The target is a bacterial DUF1905 domain-containing protein, or possibly one domain of it: MSYRFSAKIWQYKTAGGWYFVSVPERLSKEIRKCNKDLEQGWGRLKARVKTGSSEWDTAIWYDSKMVSYILPLNAPIRRKENLITGMRIVVEVRV

Our starting binder is a nanobody of 122 residues: QVQLVESGGGSVQAGGSLRLSCAASGSISSIISMGWYRQAPGKQRELVAAIVIFINEKYADFVKGRFTISRDNAKNTVYLQMNSLKPEDTAVYYCKALLVDGDNFLRQYTYWGQGTQVTVSS

Here is the predicted structure of the unmutated complex.
């Protein structure tokens, strides 16, 4: 099942820092309802992601406080697509 | 490359409290989640509580608000405050950490502590 959305890039404030987008709450509830049996560990779900000209495999994690899956943007993808904090991007996620 | 050291276990009467600690050392910047599991004799190891992706707290249903997980980032330590303890909470409690390889979030490593015994008598 494939989900398309727009989201702002945010950075987690730790040394070394990680960069994420949040899957909107409505889509996150749908993804979780349909795929909870596939979640590993502590809410981890494998996903195929597209943005711009890049497509890659990663994992998303459900954050119950945000009621959202958070989706990491790794350094190679950020460099290739010129992604920075605060930027709004269109993302497609297949679970 | 990460070492986990549990402490704070021991014996207590029903209704009492214990506070478990798990101190992480080594390559700790790669840790994405930490938590507690327990294993009673003859049972499978089961989740008690975890902090996932730095802030998201998860609890097993049997906790029912009796336990609280917390983290002291300055000490790289996670705690489990256990209140209103019951004999069925008797188990070895293990600290678990999940790490990622740089920013490759598909590649995870799991580390376990040696465990600390918690015994609750009636």
């Amino acid at each position: 099942m494939s989900y398309r959305f727009s989201a702002k890039i945010w950075q987690y404030k730790t040394a070394g820092g990680w960069y994420f987008v949040s899957v909107p709450e409505r889509l996150s509830k749908e993804i979780r309802k349909c795929n909870k049996d596939l979640e590993q560990g502590w809410g981890r779900l494998k996903a195929r992601v597209k943005t711009g000209s890049s497509e890659w495999d990663t994992a998303i994690w459900y954050d119950s406080k945000m009621v959202s899956y958070i989706l990491p943007l790794n350094a190679p993808i950020r460099r290739k697509e010129n992604l920075i904090t605060g930027m709004r991007i269109v993302v497609e996620v297949r679970v | 490359q990460v070492q986990l050291v549990e402490s704070g276990g021991g014996s207590v009467q029903a209704g009492g409290s214990l506070r478990l600690s798990c101190a992480a050392s080594g390559s700790i910047s790669s840790i994405i989640s930490m938590g507690w599991y327990r294993q009673a004799p003859g049972k499978q190891r089961e989740l008690v509580a975890a902090i996932v992706i730095f802030i998201n707290e998860k609890y097993a249903d049997f906790v029912k608000g009796r336990f609280t997980i917390s983290r002291d980032n300055a000490k790289n330590t996670v705690y489990l405050q256990m209140n209103s303890l019951k004999p069925e909470d008797t188990a070895v409690y293990y600290c678990k950490a999940l790490l990622v390889d740089g920013d490759n979030f598909l590649r995870q490593y799991t580390y376990w502590g040696q465990g600390t015994q918690v015994t609750v008598s009636s």

The site is rich in aromatic side chains: the target's Trp10, Phe20 and Trp61 lie on strands, and its Tyr12, Trp18 and Trp42 in loops. Polar residues, including Arg44, Asp57, Asp63 and Asn74, also contribute. Numbering is sequential along each chain, rather than by an antibody convention.

All structures here are computed, and every verdict rests on a predicted interface score, not a measured affinity. We compare each mutant with the parent, meaning the best design so far.

## Mutant 1: V52L, F54I, K96F, Q108K

The binder's Val52 and Lys96 rest on target Trp42, its Phe54 on target Tyr12 and Trp18, and its Gln108 on target Arg44. Changing all four is expected to reduce affinity. The mutant has no reliable pose, so we cannot single out a cause.

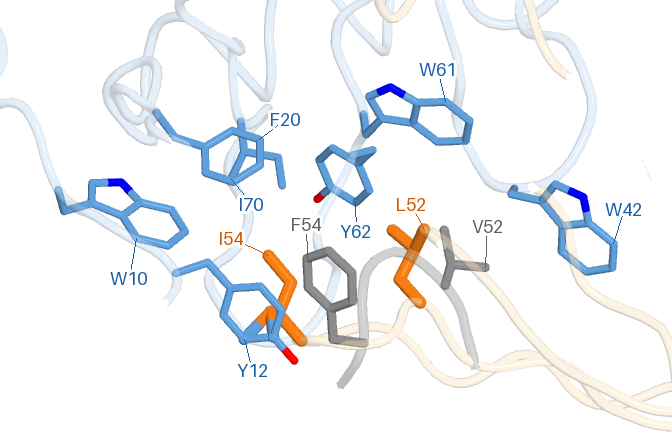
F54I and V52L near target Tyr12, Trp42 and Trp61, with old side chains gray, new ones orange and target residues blue. Only one of the repeated predictions is pictured each time, with dashes for its possible hydrogen bonds; the text counts only contacts that most of the models share.

## Mutant 2: S29R

Ser29, in the binder's CDR1, just grazes target Trp18. Arginine here is predicted to be harmless, but no better, and the parent stays. It only brushes target Ala15, Gly16 and Trp18, suggesting a peripheral position.

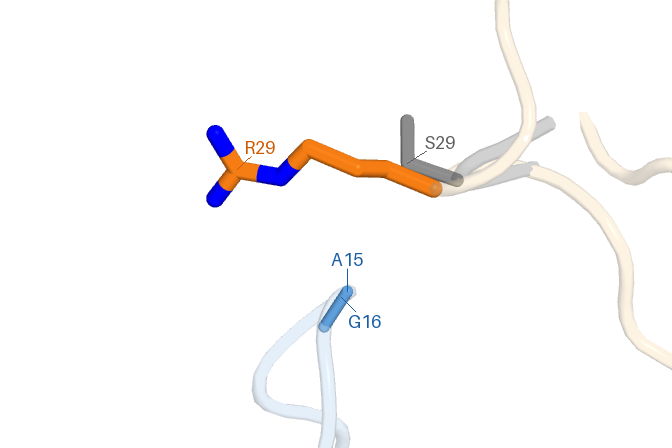
S29R with target Ala15 and Gly16.

## Mutant 3: F54W, L98I, D103E, L106A

Binder Phe54 lies against target Tyr12 and Trp18, and Leu98 against target Trp42. Binder Asp103 meets target Asn74 and Ala75, while Leu106 touches target Asp57 and Thr58 and hydrogen-bonds through its backbone to target Arg44.

The predicted effect is positive, giving us a new parent. Trp54 and Glu103 add backbone hydrogen bonds to target Tyr12 and Asn74, respectively, while Ile98 and Ala106 preserve the old contacts. Binder Ile55 trades a hydrogen bond for packing against target Trp10, Tyr12 and Phe20. CDR2 may be better seated, though no single change can take the credit.

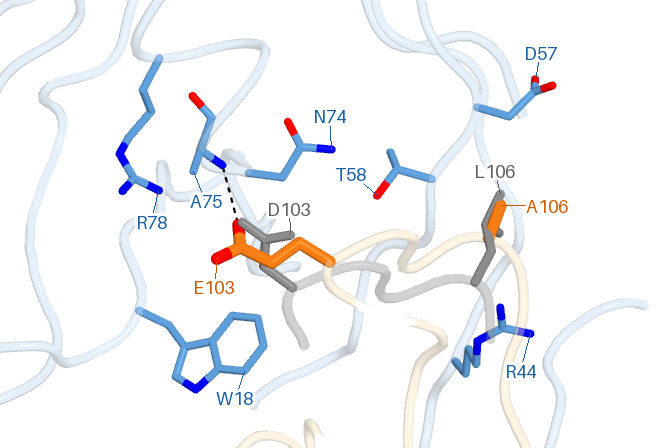
L106A and D103E with target Arg44, Asp57, Thr58, Asn74 and Ala75.

## Mutant 4: G35S, I53A, A106D

Binder Gly35 skims target Trp42, Ile53 contacts target Phe20 and Trp61, and Ala106 sits by target Arg44, Asp57 and Thr58. This set is predicted to diminish binding sharply, and no dependable pose emerges. Lost hydrophobic bulk at 53, or a new negative charge beside target Asp57, could be responsible.

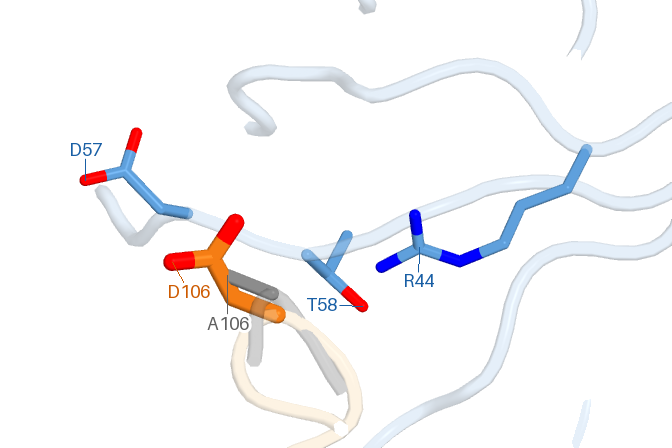
A106D with target Arg44, Asp57 and Thr58.

## Mutant 5: A50L, N56R, E57V, N104Y

Binder Ala50 touches target Trp42, and Asn56 hydrogen-bonds to the backbone of target Tyr62 beside Asp63. Binder Glu57 and Asn104 have no consistent partners. By the score, the mutant is far inferior. Its placement is uncertain, so crowding at 50 and 56 is only a guess.

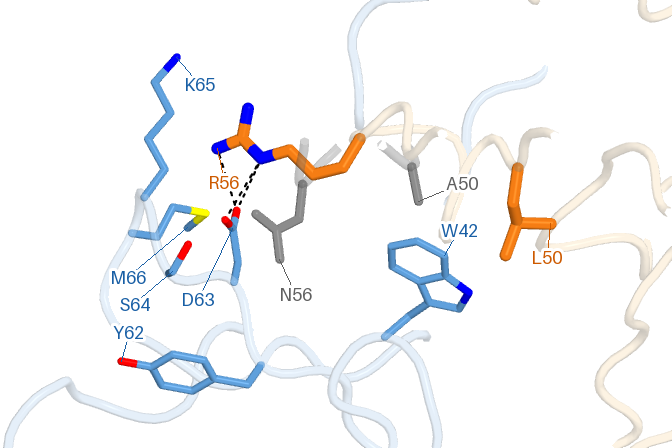
N56R and A50L with target Trp42, Tyr62 and Asp63.

## Mutant 6: I32P, I55F, V100F

Binder Ile32 contacts target Trp18 and Trp61, and Ile55 contacts target Trp10, Tyr12 and Phe20. Binder Val100 has no steady partner in this parent. The trio is expected to enhance affinity, and we carry it forward.

Pro32 keeps only target Trp18, but Phe55 adds target Ile70, and Phe100 reaches target Trp18 and Trp61. The two rings plausibly cover more of this aromatic surface than the branched side chains could.

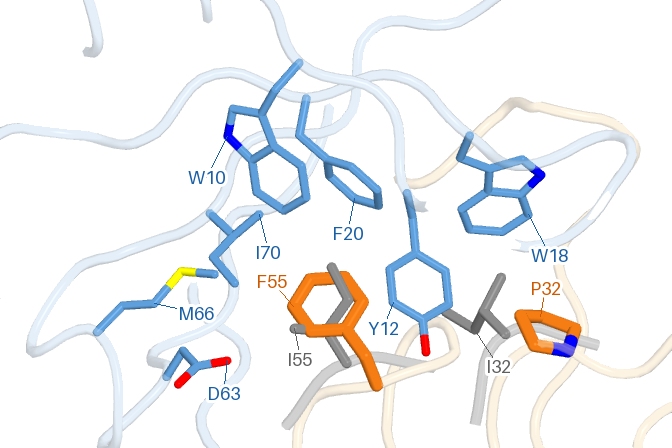
I55F and I32P with target Trp10, Tyr12, Trp18, Phe20 and Ile70.

## Mutant 7: I53M

Ile53, in the binder's CDR2, now nestles against target Trp18, Phe20 and Trp61. Methionine is predicted to be helpful and joins the parent. Its partners are the same, so contacts alone do not explain the gain; a flexible, unbranched chain may fit between the rings more comfortably.

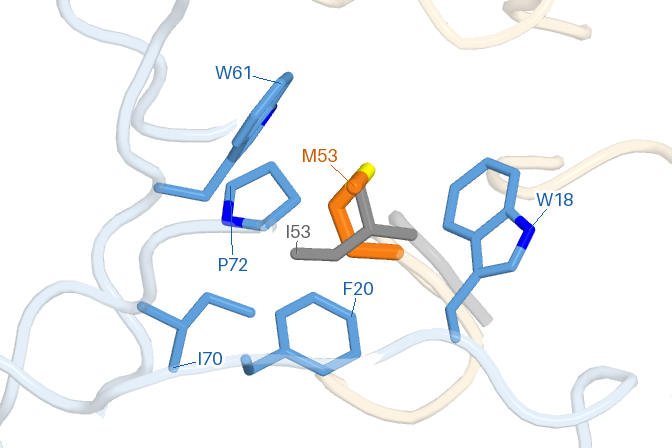
I53M with target Trp18, Phe20 and Trp61.

## Mutant 8: W54V

Next door, binder Trp54 leans on target Tyr12 and Trp18. With valine, the predicted effect is negative. Both partners remain, but a small branched side chain probably covers less of them than a broad ring.

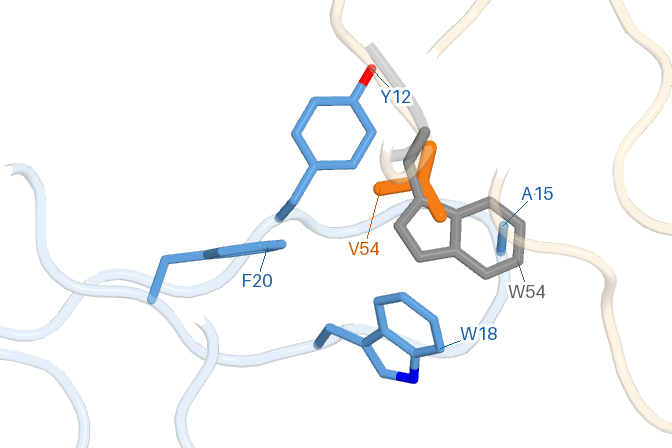
W54V with target Tyr12 and Trp18.

## Mutant 9: A106P

Binder Ala106 touches target Asp57 and makes a backbone hydrogen bond to target Arg44. Proline is predicted to be very harmful. It packs against target Asp57 and Thr58, but the hydrogen bond disappears. Leucine and alanine both support that bond, so proline's missing backbone NH is a likely explanation.

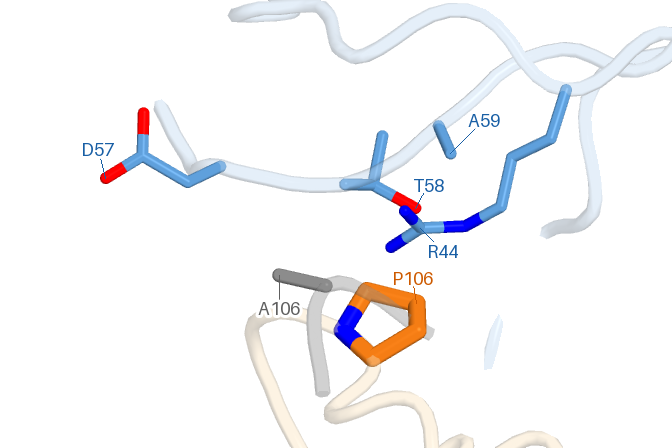
A106P with target Arg44, Asp57 and Thr58.

## Mutant 10: E57L

In the current parent, binder Glu57 forms a salt bridge with target Lys65. The leucine mutant is superior by the score and becomes the parent. Leu57 has no lasting target contact, which leaves the gain unexplained. Exposed salt bridges often contribute little, because water competes for both charges.

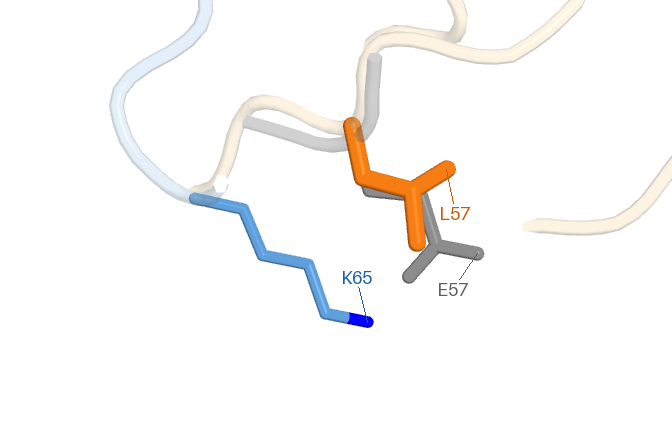
E57L with target Lys65.

## Mutant 11: L99S

Leu99, in the binder's CDR3, has no regular contact with the target. Serine leaves predicted binding about the same, and we keep the parent. It finds no partner either, so this side chain seems to matter little to the interface.

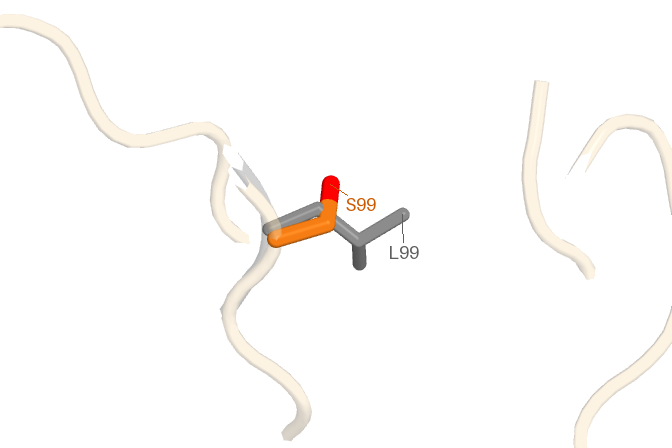
L99S, with no target residue close enough to be drawn.

## Mutant 12: S33A

Binder Ser33 sits against target Trp42. Removing its hydroxyl is expected to reduce affinity greatly. Ala33 still touches that tryptophan, while binder Glu103 loses contact with target Trp18. The hydroxyl may help organize the binding loops, but the contacts do not account for so large an effect.

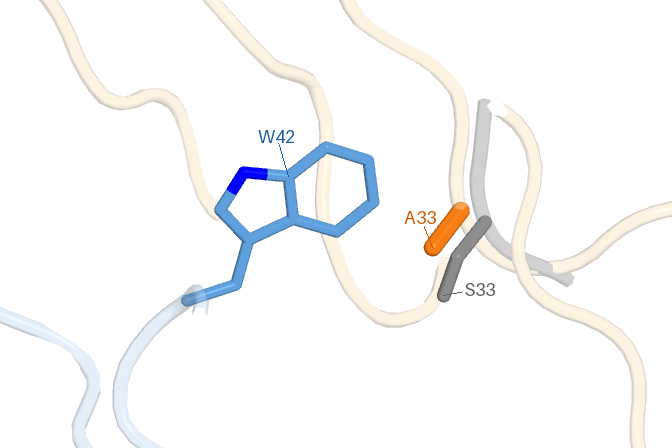
S33A with target Trp42.

## Mutant 13: F100I

Binder Phe100 spans target Trp18 and Trp61. Isoleucine is predicted to diminish binding severely. It reaches both tryptophans, so being hydrophobic and in contact appears insufficient. A flat ring probably matches their surfaces better.

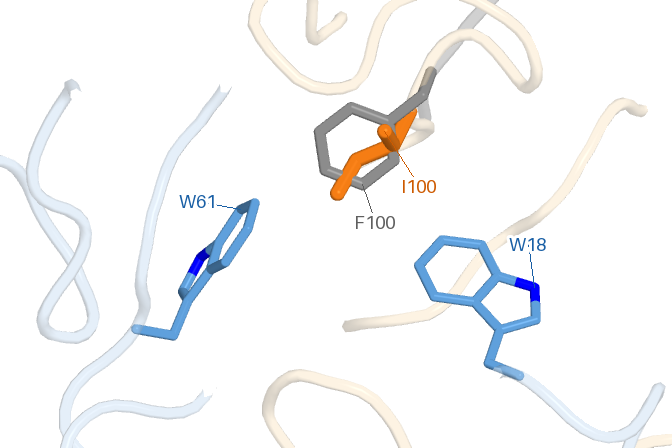
F100I with target Trp18 and Trp61.

## Mutant 14: F55R, F100S, F105N

Binder Phe55 contacts target Trp10, Tyr12, Phe20 and Ile70. Binder Phe100 and Phe105 share target Trp18 and Trp61, and Phe105 also meets target Pro72, Asn74 and, by a backbone hydrogen bond, Arg44. The predicted effect of replacing all three is strongly negative.

Arg55 gains a salt bridge to target Asp63 but keeps only Tyr12 of its old partners. Ser100 loses target Trp61, and Asn105 hardly touches the target. The new polar contacts apparently cannot repay so much lost packing.

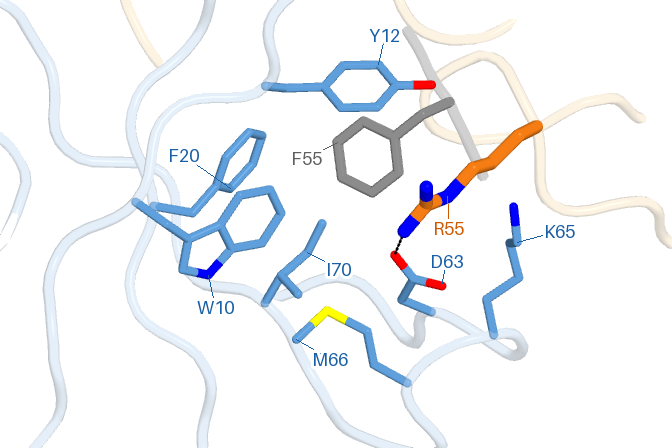
F55R with target Trp10, Tyr12, Phe20, Asp63 and Ile70.

## Mutant 15: F100Y

Here binder Phe100, against target Trp18 and Trp61, acquires a hydroxyl. The change is predicted to be harmful, though less so than isoleucine. Tyr100 retains Trp61 but loses Trp18, perhaps because accommodating the polar tip shifts the ring.

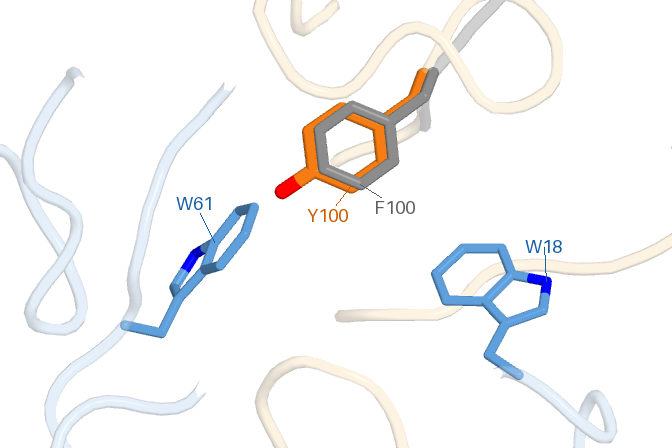
F100Y with target Trp18 and Trp61.

## Mutant 16: K58Y

Binder Lys58 lies along target Trp42 and hydrogen-bonds to the backbone of target Tyr62. Tyrosine makes the design much inferior by the score. Yet it keeps both interactions, adds a hydrogen bond to the backbone of target Trp42 and touches target Gly43. These contacts do not explain the loss, although lysine's charge or flexibility may matter.

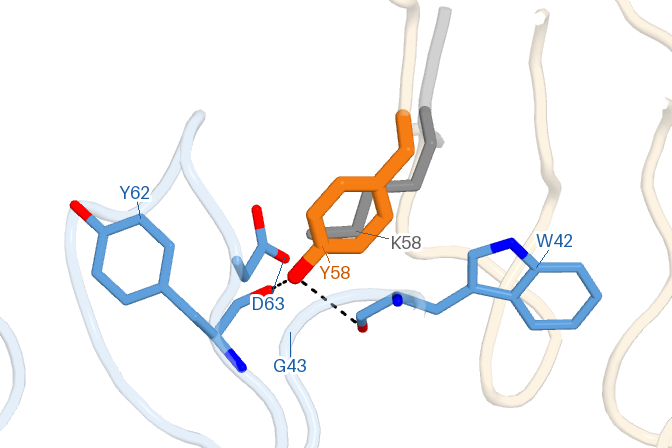
K58Y with target Trp42, Gly43 and Tyr62.

## Mutant 17: F55L

Binder Phe55 packs among target Trp10, Tyr12, Phe20 and Ile70. Leucine is expected to reduce affinity, so the parent stands. Leu55 holds Trp10 and Tyr12 but loses the other two, suggesting that it underfills this patch.

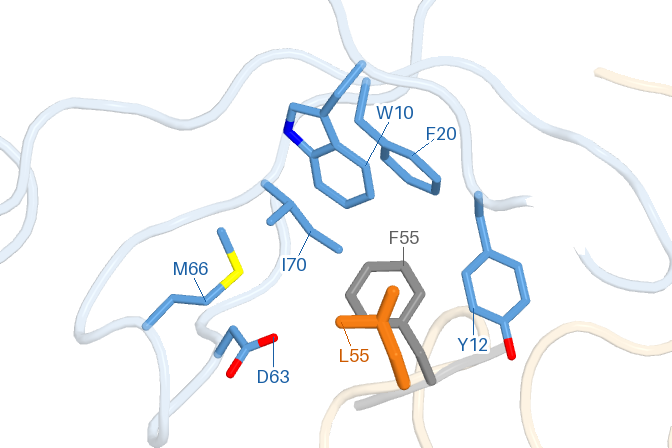
F55L with target Trp10, Tyr12, Phe20 and Ile70.

## What this target wants

The best design overall is mutant 10: QVQLVESGGGSVQAGGSLRLSCAASGSISSIPSMGWYRQAPGKQRELVAAIVMWFNLKYADFVKGRFTISRDNAKNTVYLQMNSLKPEDTAVYYCKAILFDGENFARQYTYWGQGTQVTVSS

It carries I32P, I53M, F54W, I55F, E57L, L98I, V100F, D103E and L106A. It is far superior to the start by the score, and its interface is predicted with confidence.

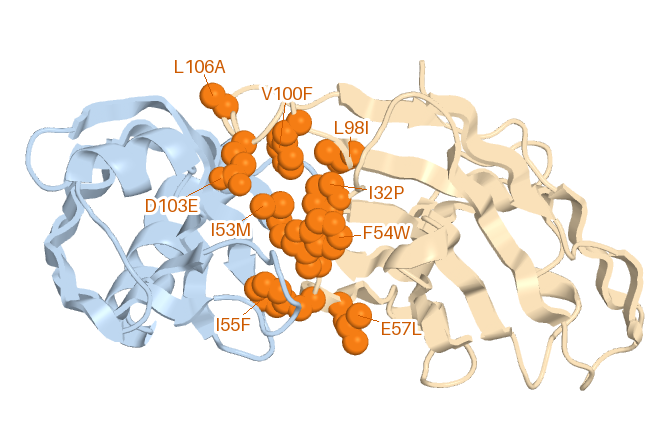
The final complex, with the target pale blue, the binder pale orange and side chains that differ from the start as orange spheres.

The predictions favor matching the target's aromatic surface with well-fitted hydrophobic side chains. In CDR2, that means flexible Met53 against target Trp18 and Trp61, broad Trp54 against target Tyr12 and Trp18, and Phe55 among target Trp10, Tyr12, Phe20 and Ile70. In CDR3, Phe100 and Phe105 cover target Trp18 and Trp61, although Phe105 is never tested alone.

Around target Trp42, the predictions favor keeping binder Ser33 and Lys58, in a cluster that includes Tyr37, Ala50, Val52, Lys96 and Ile98. Polar contacts complete the modelled interface: binder Asn56 and Lys58 bond to the backbone of target Tyr62, Glu103 pairs with target Arg78, and the backbone at 105 and 106 holds target Arg44.

The predictions argue against aliphatic replacements for the rings at 54, 55 and 100, tyrosine at 58 or 100, alanine at 33 and proline at 106. Positions 29 and 99 tolerate the changes tried, and 57 needs no salt bridge. At this site, extra contacts alone do not guarantee better predicted binding.